The target is a type II toxin-antitoxin system toxin of the RelE/ParE family, from Alphaproteobacteria; the sequence may be one domain of it.

Target sequence: MQVIFTPRALQHIENLHAYLTDQASELTADRYVGRIVAYCQRLDVFPLRGTRRDDIIPGLRIIGFEHRVNIAFIATAETVLIEGVFYGGQDYEASFREPE

Starting antibody Fv, heavy-chain and light-chain variable domains, each numbered sequentially: VH: EVQLQQSGPELVKPGASVKVSCKASGYNFSFQIFYWVKQNHGESLEWIAYIFEYRSHTFYNQKFQGKATVTLDKSSSTAFMHLNSLTSEDSAVYYCAREYLYHLFWGQGTLVTVSA VL: QAVVTQESALTTSPGETVTLTCRSSTGAITKDNDVNWVQEKPDHLFSGLIGVRNSRLPGVPARFSGSLTGDKAVLTITGAQTEDEAIYFCALVLGNSLVFGGGTKLTVL

The two are predicted to dock like this:
Amino acid sequence: MQVIFTPRALQHIENLHAYLTDQASELTADRYVGRIVAYCQRLDVFPLRGTRRDDIIPGLRIIGFEHRVNIAFIATAETVLIEGVFYGGQDYEASFREPE
Amino acid sequence: EVQLQQSGPELVKPGASVKVSCKASGYNFSFQIFYWVKQNHGESLEWIAYIFEYRSHTFYNQKFQGKATVTLDKSSSTAFMHLNSLTSEDSAVYYCAREYLYHLFWGQGTLVTVSA
Amino acid sequence: QAVVTQESALTTSPGETVTLTCRSSTGAITKDNDVNWVQEKPDHLFSGLIGVRNSRLPGVPARFSGSLTGDKAVLTITGAQTEDEAIYFCALVLGNSLVFGGGTKLTVL
């Protein structure tokens, strides 16, 4: 099973990295982003975890990371597609109402 | 399981250069951080530098600026550290370490001996 | 500039509980300092023990645990064994640097 990040999810990761660099340090940002990506890449082992949100997008699941980040993803037989990475209290539902 | 394999020991003359390699195996993930650490005569540990695989972003301990250069070959999952203008004070065991999730995994060390 | 301080040496006996401490000159150690504990055994064999969020590395015995107590980080070995004789380093993330303590030599007699 392959883990793929959408362009929007990659932009979310880059935005978070910039935020953490400003609030802490580049090393802290590098390390935290690295942990998020490593966690996402393990979702192929347990792709049915998280809360189902079929009401937003068919097949969507939301899973928390370190109680600070919400990861939105869709798992198929061959692929785990990372749809978004949302820090803190970001409104991920609003993000999915917008065009890509 | 994350495993790191470093290149073998080096015996070199003052003024020479050495390049230490650190090959990562196990989980093949992007966005990984490699650290380089010096152990002086089996005693204190000094952080030298890190390289973040994403955009090859590097930071150096000021003490090692100009002495060490770190690089990464993504295709082989191999980190490198180049040490230049070697003196006897550079004789040490050099370690790479890789961060995966919450944990730091260490290479076996590379002994560098600078002798006239 | 930042100095990370550990006990230089401690002696314990098999079955005893021992605590090793790690302090920072920059202030109290928090979760944001991402404390790591590393064991060095003879022949310069380095093994991670405890990582970020006090997470025990795979294969590390349950007798090893990490915590934050007061201003310091603590490694506890509950029921020390003779094979635990080693040097134990803590490492902290401080700004853009990884800073190591001087190491604690633990003797198990």

Every structure and every effect described here is computed from modelled interfaces; nothing has been measured by experiment.

The light-chain S97A mutant is predicted to bind the target about as well as the starting design, which remains the parent. Ser97 sits in CDR-L3 and only grazes the target's Leu27, and Ala97 does the same. Elsewhere, heavy-chain Phe31 loses its packing on the target's Val33. Removing one small hydroxyl probably matters little where the side chain has so little contact to begin with.

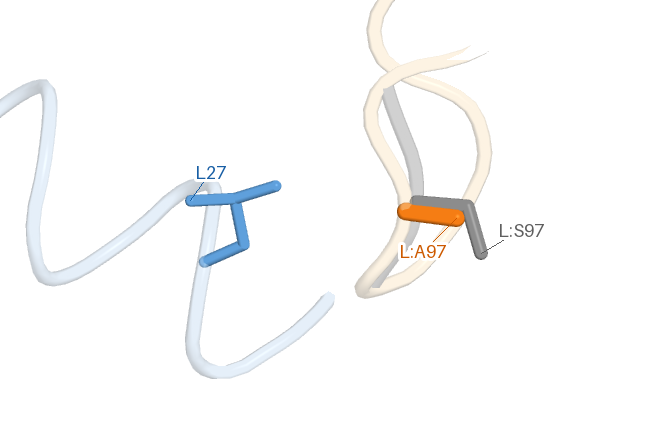
Close-up of light-chain S97A with the target's Leu27; the old side chain is gray, the new one orange and the target blue. In every panel, a dashed line is a polar contact in that particular model; the text counts only contacts that most of the models share.

Relative to the parent, heavy-chain Y100K is predicted to make the interaction with the target weaker, so it is not kept. Tyr100, in CDR-H3, lays its ring against the target's Ala38. Lys100 finds no lasting partner on the target. Heavy-chain Leu101 gains packing on the target's Arg35, but heavy-chain Tyr50 loses its hydrogen bond to the backbone of Leu27. A likely reason for the drop is that a flexible, charged chain is a poor substitute for an aromatic ring against a small nonpolar residue.

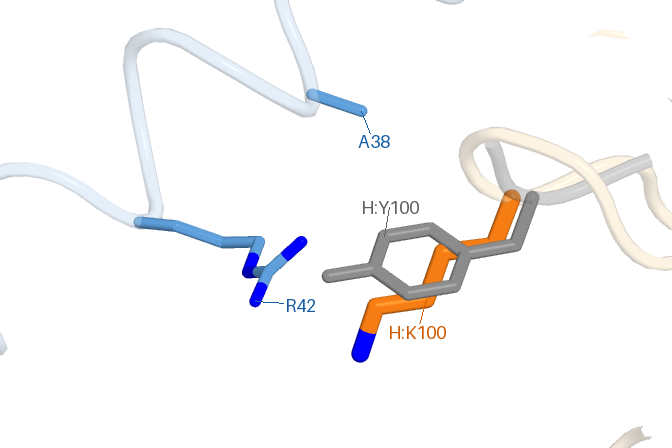
Close-up of heavy-chain Y100K with the target's Ala38 and Arg42.

Once light-chain D34A and R53Q are both in the sequence, affinity is expected to be essentially unchanged, and the parent stays. Asp34, in CDR-L1, forms a salt bridge with the target's Arg31, and Ala34 keeps only a glancing contact there. Arg53, in CDR-L2, packs against the target's Glu66, and Gln53 hydrogen-bonds to it instead. Heavy-chain Phe52 also gains packing on Gly34. The new hydrogen bond may offset part of the lost salt bridge, but the two mutations are made together and their effects cannot be separated.

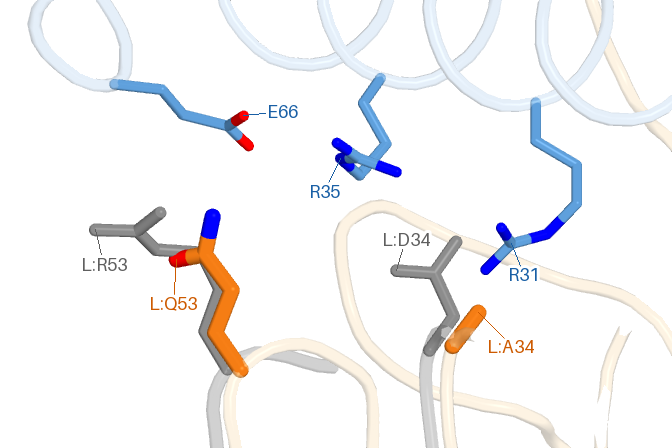
Close-up of light-chain D34A and R53Q with the target's Arg31, Arg35 and Glu66.

Carrying heavy-chain F29S and light-chain D34N, the complex with the target is predicted to be less stable than the parent, which is retained. Phe29, in CDR-H1, packs on the target's Gln41; Ser29 hydrogen-bonds to Gln41 instead. Asn34 still packs on Arg31 but, having no charge, gives up the salt bridge that Asp34 makes. Loss of hydrophobic surface, loss of charge, or both could be responsible, and this mutant does not say which.

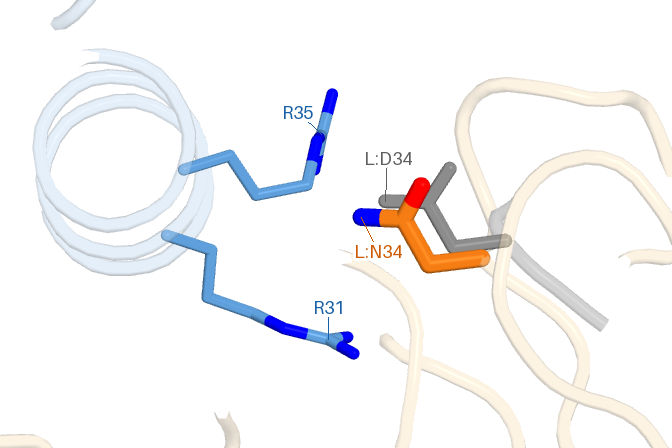
Close-up of light-chain D34N with the target's Arg31 and Arg35.

The predicted consequence of heavy-chain H57N is preserved binding, with no change of parent. His57, in CDR-H2, hydrogen-bonds to the target's Glu26 and Asp30 and packs on Glu26. Asn57 keeps both hydrogen bonds without the packing. Heavy-chain Phe31 trades Val33 for Gln41, Phe52 gains Val33 and Gly34, and the hydrogen bonds from Tyr50 to the Leu27 backbone and from Tyr54 to Glu14 disappear. Retaining a polar partner for the two acids probably helps this mutant hold level.

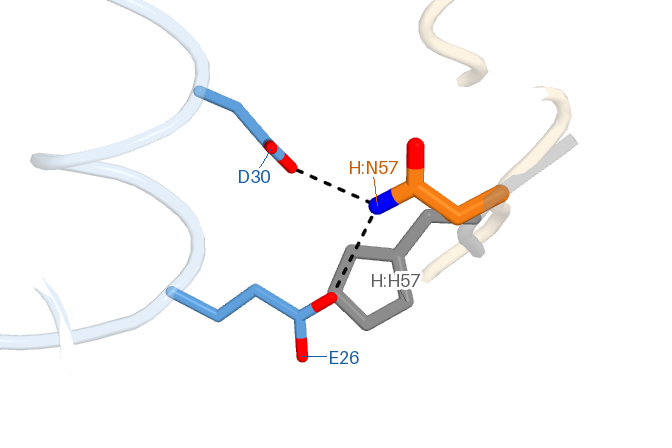
Close-up of heavy-chain H57N with the target's Glu26 and Asp30.

The heavy-chain H57K mutant is predicted to bind the target about as well as the parent, and it is not carried forward. Here the contacts of His57 with Glu26 and Asp30 are all gone, and Lys57 settles on no target residue. The contacts alone do not explain why this costs so little. One possibility is that a positive charge near two acidic residues still gives some general attraction.

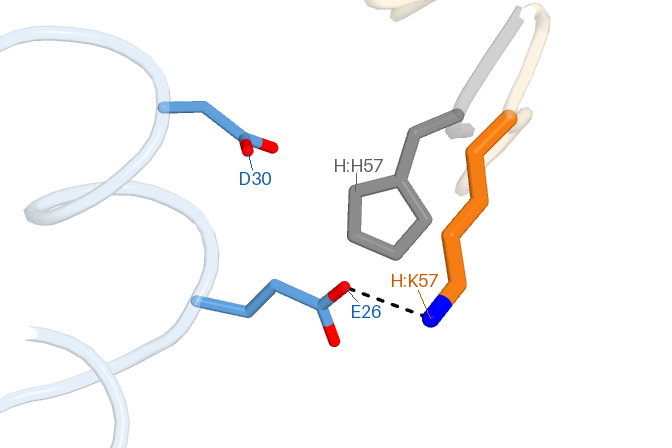
Close-up of heavy-chain H57K with the target's Glu26 and Asp30.

Relative to the parent, heavy-chain E99D is predicted to make the interaction with the target stronger, and the mutant becomes the new parent. Glu99, in CDR-H3, both packs on the target's Arg31 and forms a salt bridge with it. Asp99 keeps the salt bridge but not the packing, and heavy-chain Tyr50 loses its hydrogen bond to the Leu27 backbone. The contact list is therefore shorter, and it does not account for the gain. Perhaps the shorter acid simply fits the space better while keeping its charge.

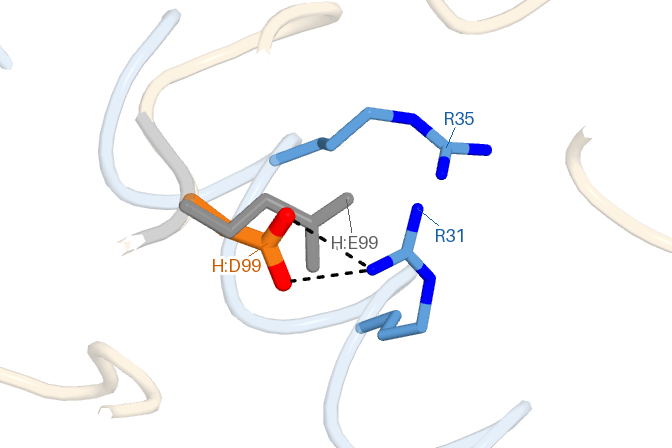
Close-up of heavy-chain E99D with the target's Arg31 and Arg35.

Once heavy-chain Y27S and F31Y are added to the E99D parent, affinity is predicted to be higher, and both mutations are carried forward. Both positions are in CDR-H1. Residue 27 has no steady contact with the target either as Tyr or as Ser. Phe31 packs on the target's Val33 and Val37, and Tyr31 keeps that packing. The added hydroxyl may suit an interface edge that is partly polar, but the contacts barely change and the gain cannot be assigned to either mutation.

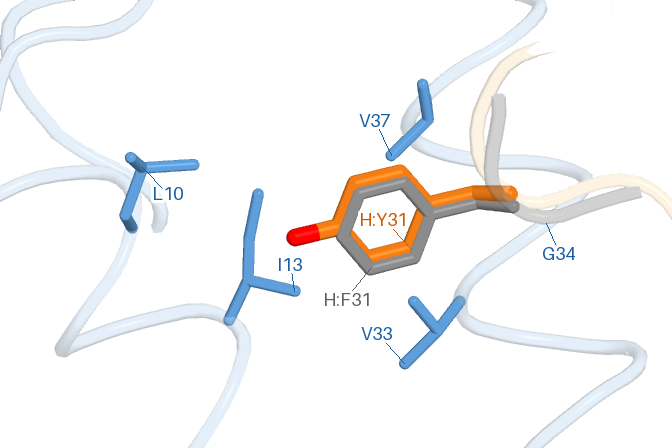
Close-up of heavy-chain F31Y with the target's Leu10, Ile13, Val33, Gly34 and Val37.

Carrying light-chain V52E, the complex with the target is predicted to be far less stable than the parent, which stays in place. Val52, in CDR-L2, only brushes the target's Arg31 and Arg35. Glu52 gains a salt bridge with Arg35 but also comes close to Glu66, another negative charge, and heavy-chain Leu101 loses its packing on Tyr39. Repulsion from Glu66 probably contributes to the large loss, outweighing the new salt bridge.

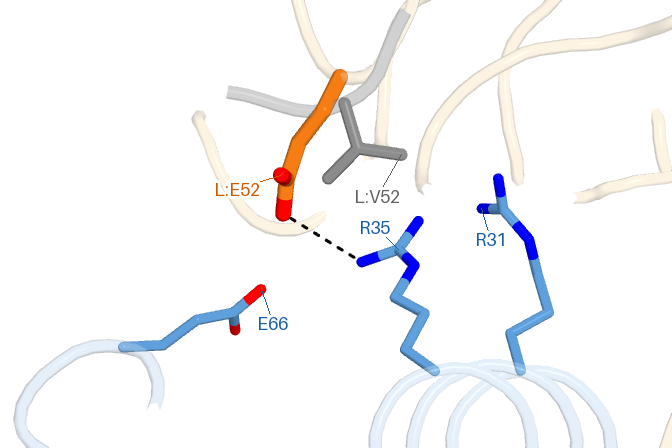
Close-up of light-chain V52E with the target's Arg31, Arg35 and Glu66.

The predicted consequence of light-chain K31Q is preserved binding, and the parent is unchanged. Lys31, in CDR-L1, lies near the target's Arg68, positive beside positive. Gln31 removes that clash of charges but makes no steady contact of its own. The lack of benefit suggests that the repulsion is weak in the parent.

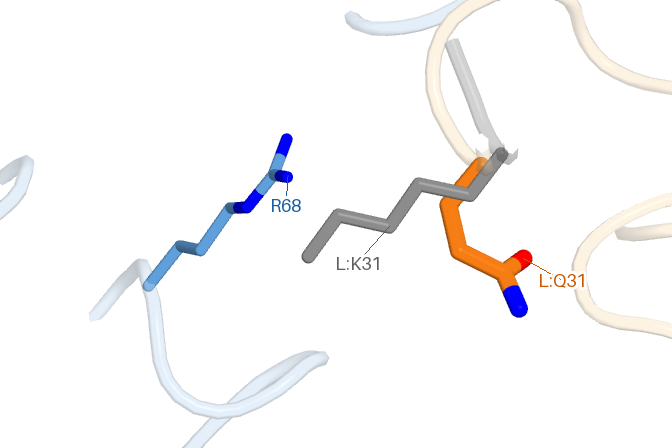
Close-up of light-chain K31Q with the target's Arg68.

The heavy-chain I33S mutant is predicted to bind the target far worse than the parent, and it is dropped. Ile33, in CDR-H1, packs on the target's Asp30 and Arg31, while Ser33 reaches nothing steadily. Heavy-chain Tyr35, Phe52 and Arg55 pick up packing on Arg31, Gly34 and His17 respectively. Against that, Asn28 loses Gln41, Tyr50 loses its hydrogen bond to Asp30, and Leu101 loses Arg42. The likeliest cause is the loss of a bulky hydrophobic side chain, which the small polar Ser cannot replace.

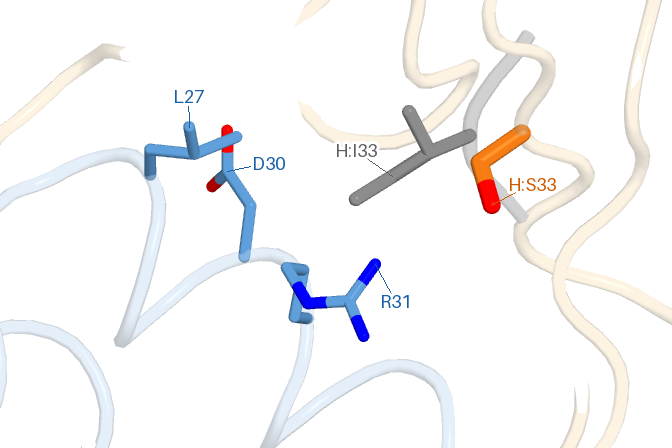
Close-up of heavy-chain I33S with the target's Leu27, Asp30 and Arg31.

Relative to the parent, heavy-chain Y54H is predicted to make the interaction with the target stronger, and it joins the parent. Tyr54, in CDR-H2, hydrogen-bonds to the target's Glu14 and packs on it. His54 keeps the hydrogen bond and gives up the packing. A plausible reason is that His can carry a positive charge, which would suit an acidic neighbour better than a neutral Tyr.

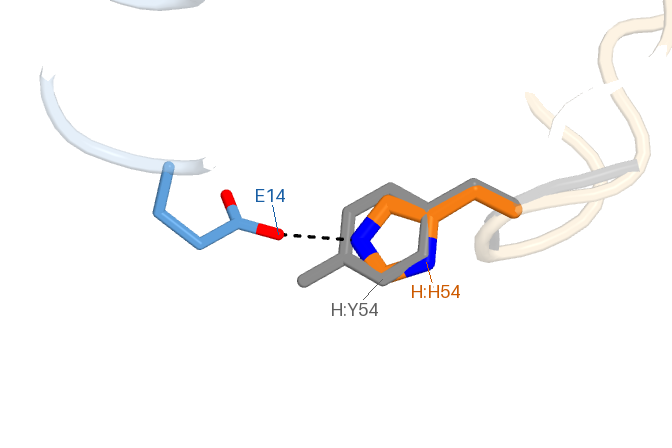
Close-up of heavy-chain Y54H with the target's Glu14.

Once light-chain D34E is in the sequence, affinity is expected to stay the same, and the parent keeps Asp34. In this parent, Asp34 forms salt bridges with both Arg31 and Arg35 of the target and packs on Arg31. Glu34 holds both salt bridges but loses the packing. Since the negative charge is kept, the extra length appears to matter little.

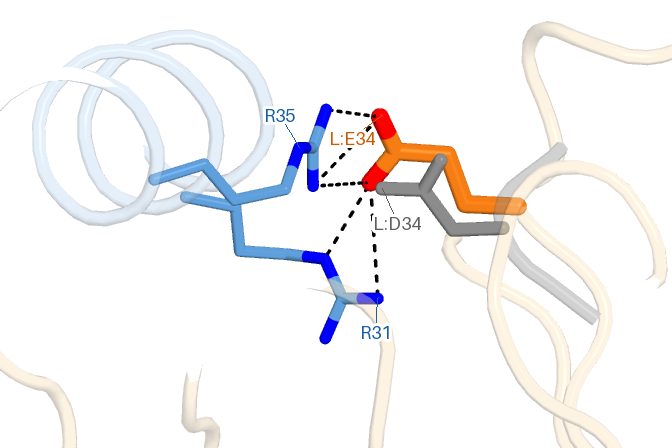
Close-up of light-chain D34E with the target's Arg31 and Arg35.

Carrying light-chain S97A, now tested in the improved parent, the complex is predicted to be as stable as without it, so Ser97 stays. As in the starting design, both Ser97 and Ala97 merely skim the target's Leu27. The matching result in two backgrounds suggests that this position has little influence.

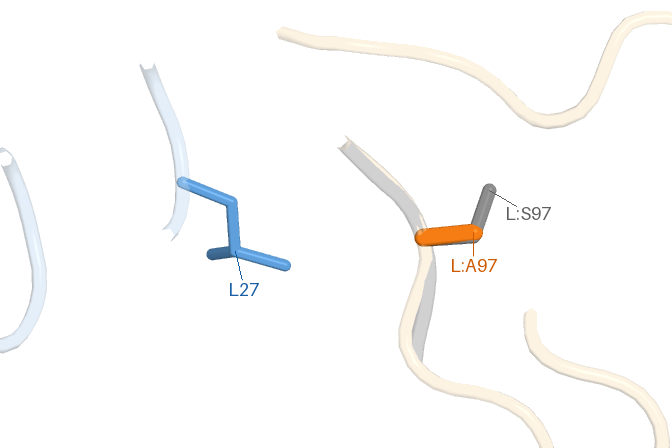
Close-up of light-chain S97A, in the later parent, with the target's Leu27.

The predicted consequence of heavy-chain F52N is weakened binding, and the parent keeps Phe52. Phe52, in CDR-H2, packs on the target's Asp30. Asn52 also packs there and adds a hydrogen bond. Tyr31 gains packing on Gly34, and Arg55 gains both packing and a hydrogen bond with His17, but Asn28 loses Gln41 and His54 loses its hydrogen bond to Glu14. The new polar contacts apparently do not repay the loss of a large aromatic side chain.

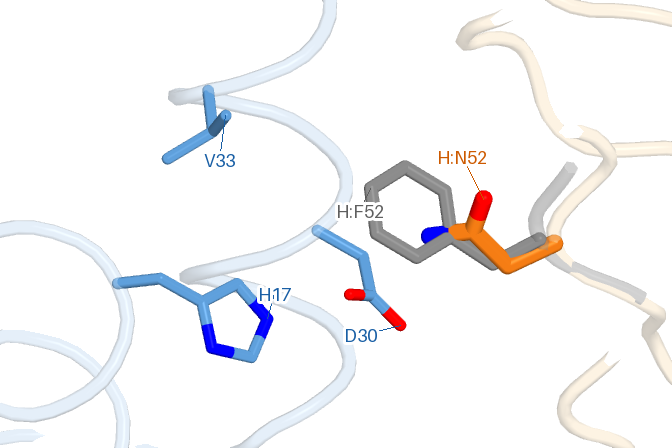
Close-up of heavy-chain F52N with the target's His17, Asp30 and Val33.

The best design is the last parent, which carries heavy-chain Y27S, F31Y, Y54H and E99D and an unchanged light chain. It is predicted to bind far better than the starting design.

Final design: VH: EVQLQQSGPELVKPGASVKVSCKASGSNFSYQIFYWVKQNHGESLEWIAYIFEHRSHTFYNQKFQGKATVTLDKSSSTAFMHLNSLTSEDSAVYYCARDYLYHLFWGQGTLVTVSA VL: QAVVTQESALTTSPGETVTLTCRSSTGAITKDNDVNWVQEKPDHLFSGLIGVRNSRLPGVPARFSGSLTGDKAVLTITGAQTEDEAIYFCALVLGNSLVFGGGTKLTVL

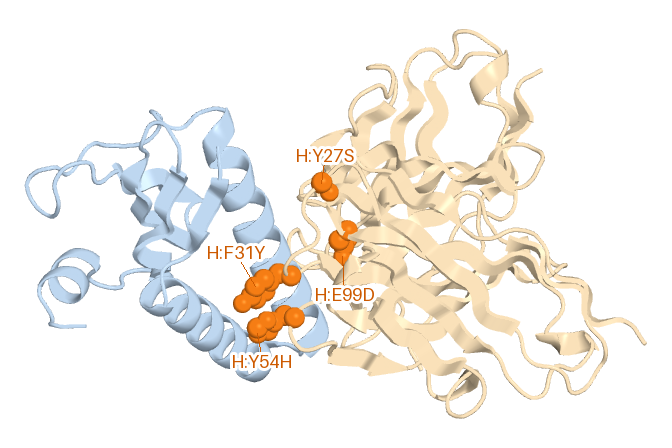
The whole final complex, with the target pale blue, the binder pale orange and the side chains that differ from the start shown as orange spheres.

For this target, the predictions favor a heavy chain that does most of the work. Position 33 needs a bulky hydrophobic side chain such as Ile against Asp30 and Arg31, and position 52 a large aromatic one, since polar replacements lose at both. Position 100 prefers Tyr over Lys beside Ala38. Position 99 wants an acid for Arg31, with Asp favored over Glu. Position 54 faces Glu14 and favors His over Tyr. Position 31 works as Tyr against Val33 and Val37, although its benefit is only known together with Y27S. Position 57 tolerates His, Asn or Lys near Glu26 and Asp30.

On the light chain, an acid at position 34 suits Arg31 and Arg35, and Asp and Glu serve equally. How essential it is remains open: Ala is tolerated alongside R53Q, while Asn appears only in a weaker mutant that also carries F29S. Position 52 should not be Glu, which sits too near Glu66. Positions 31 and 97 accept the changes tried and offer little to gain. Heavy-chain Leu101 and Tyr102 and light-chain Val93, Gly95 and Asn96 also contact the target in the final model, but they are never varied, so their importance is untested.

The broader lesson is to match charge to the target's mix of acidic and basic residues, to keep the large hydrophobic side chains at the center, and not to expect a new hydrogen bond or salt bridge to make up for losing them or for placing like charges together.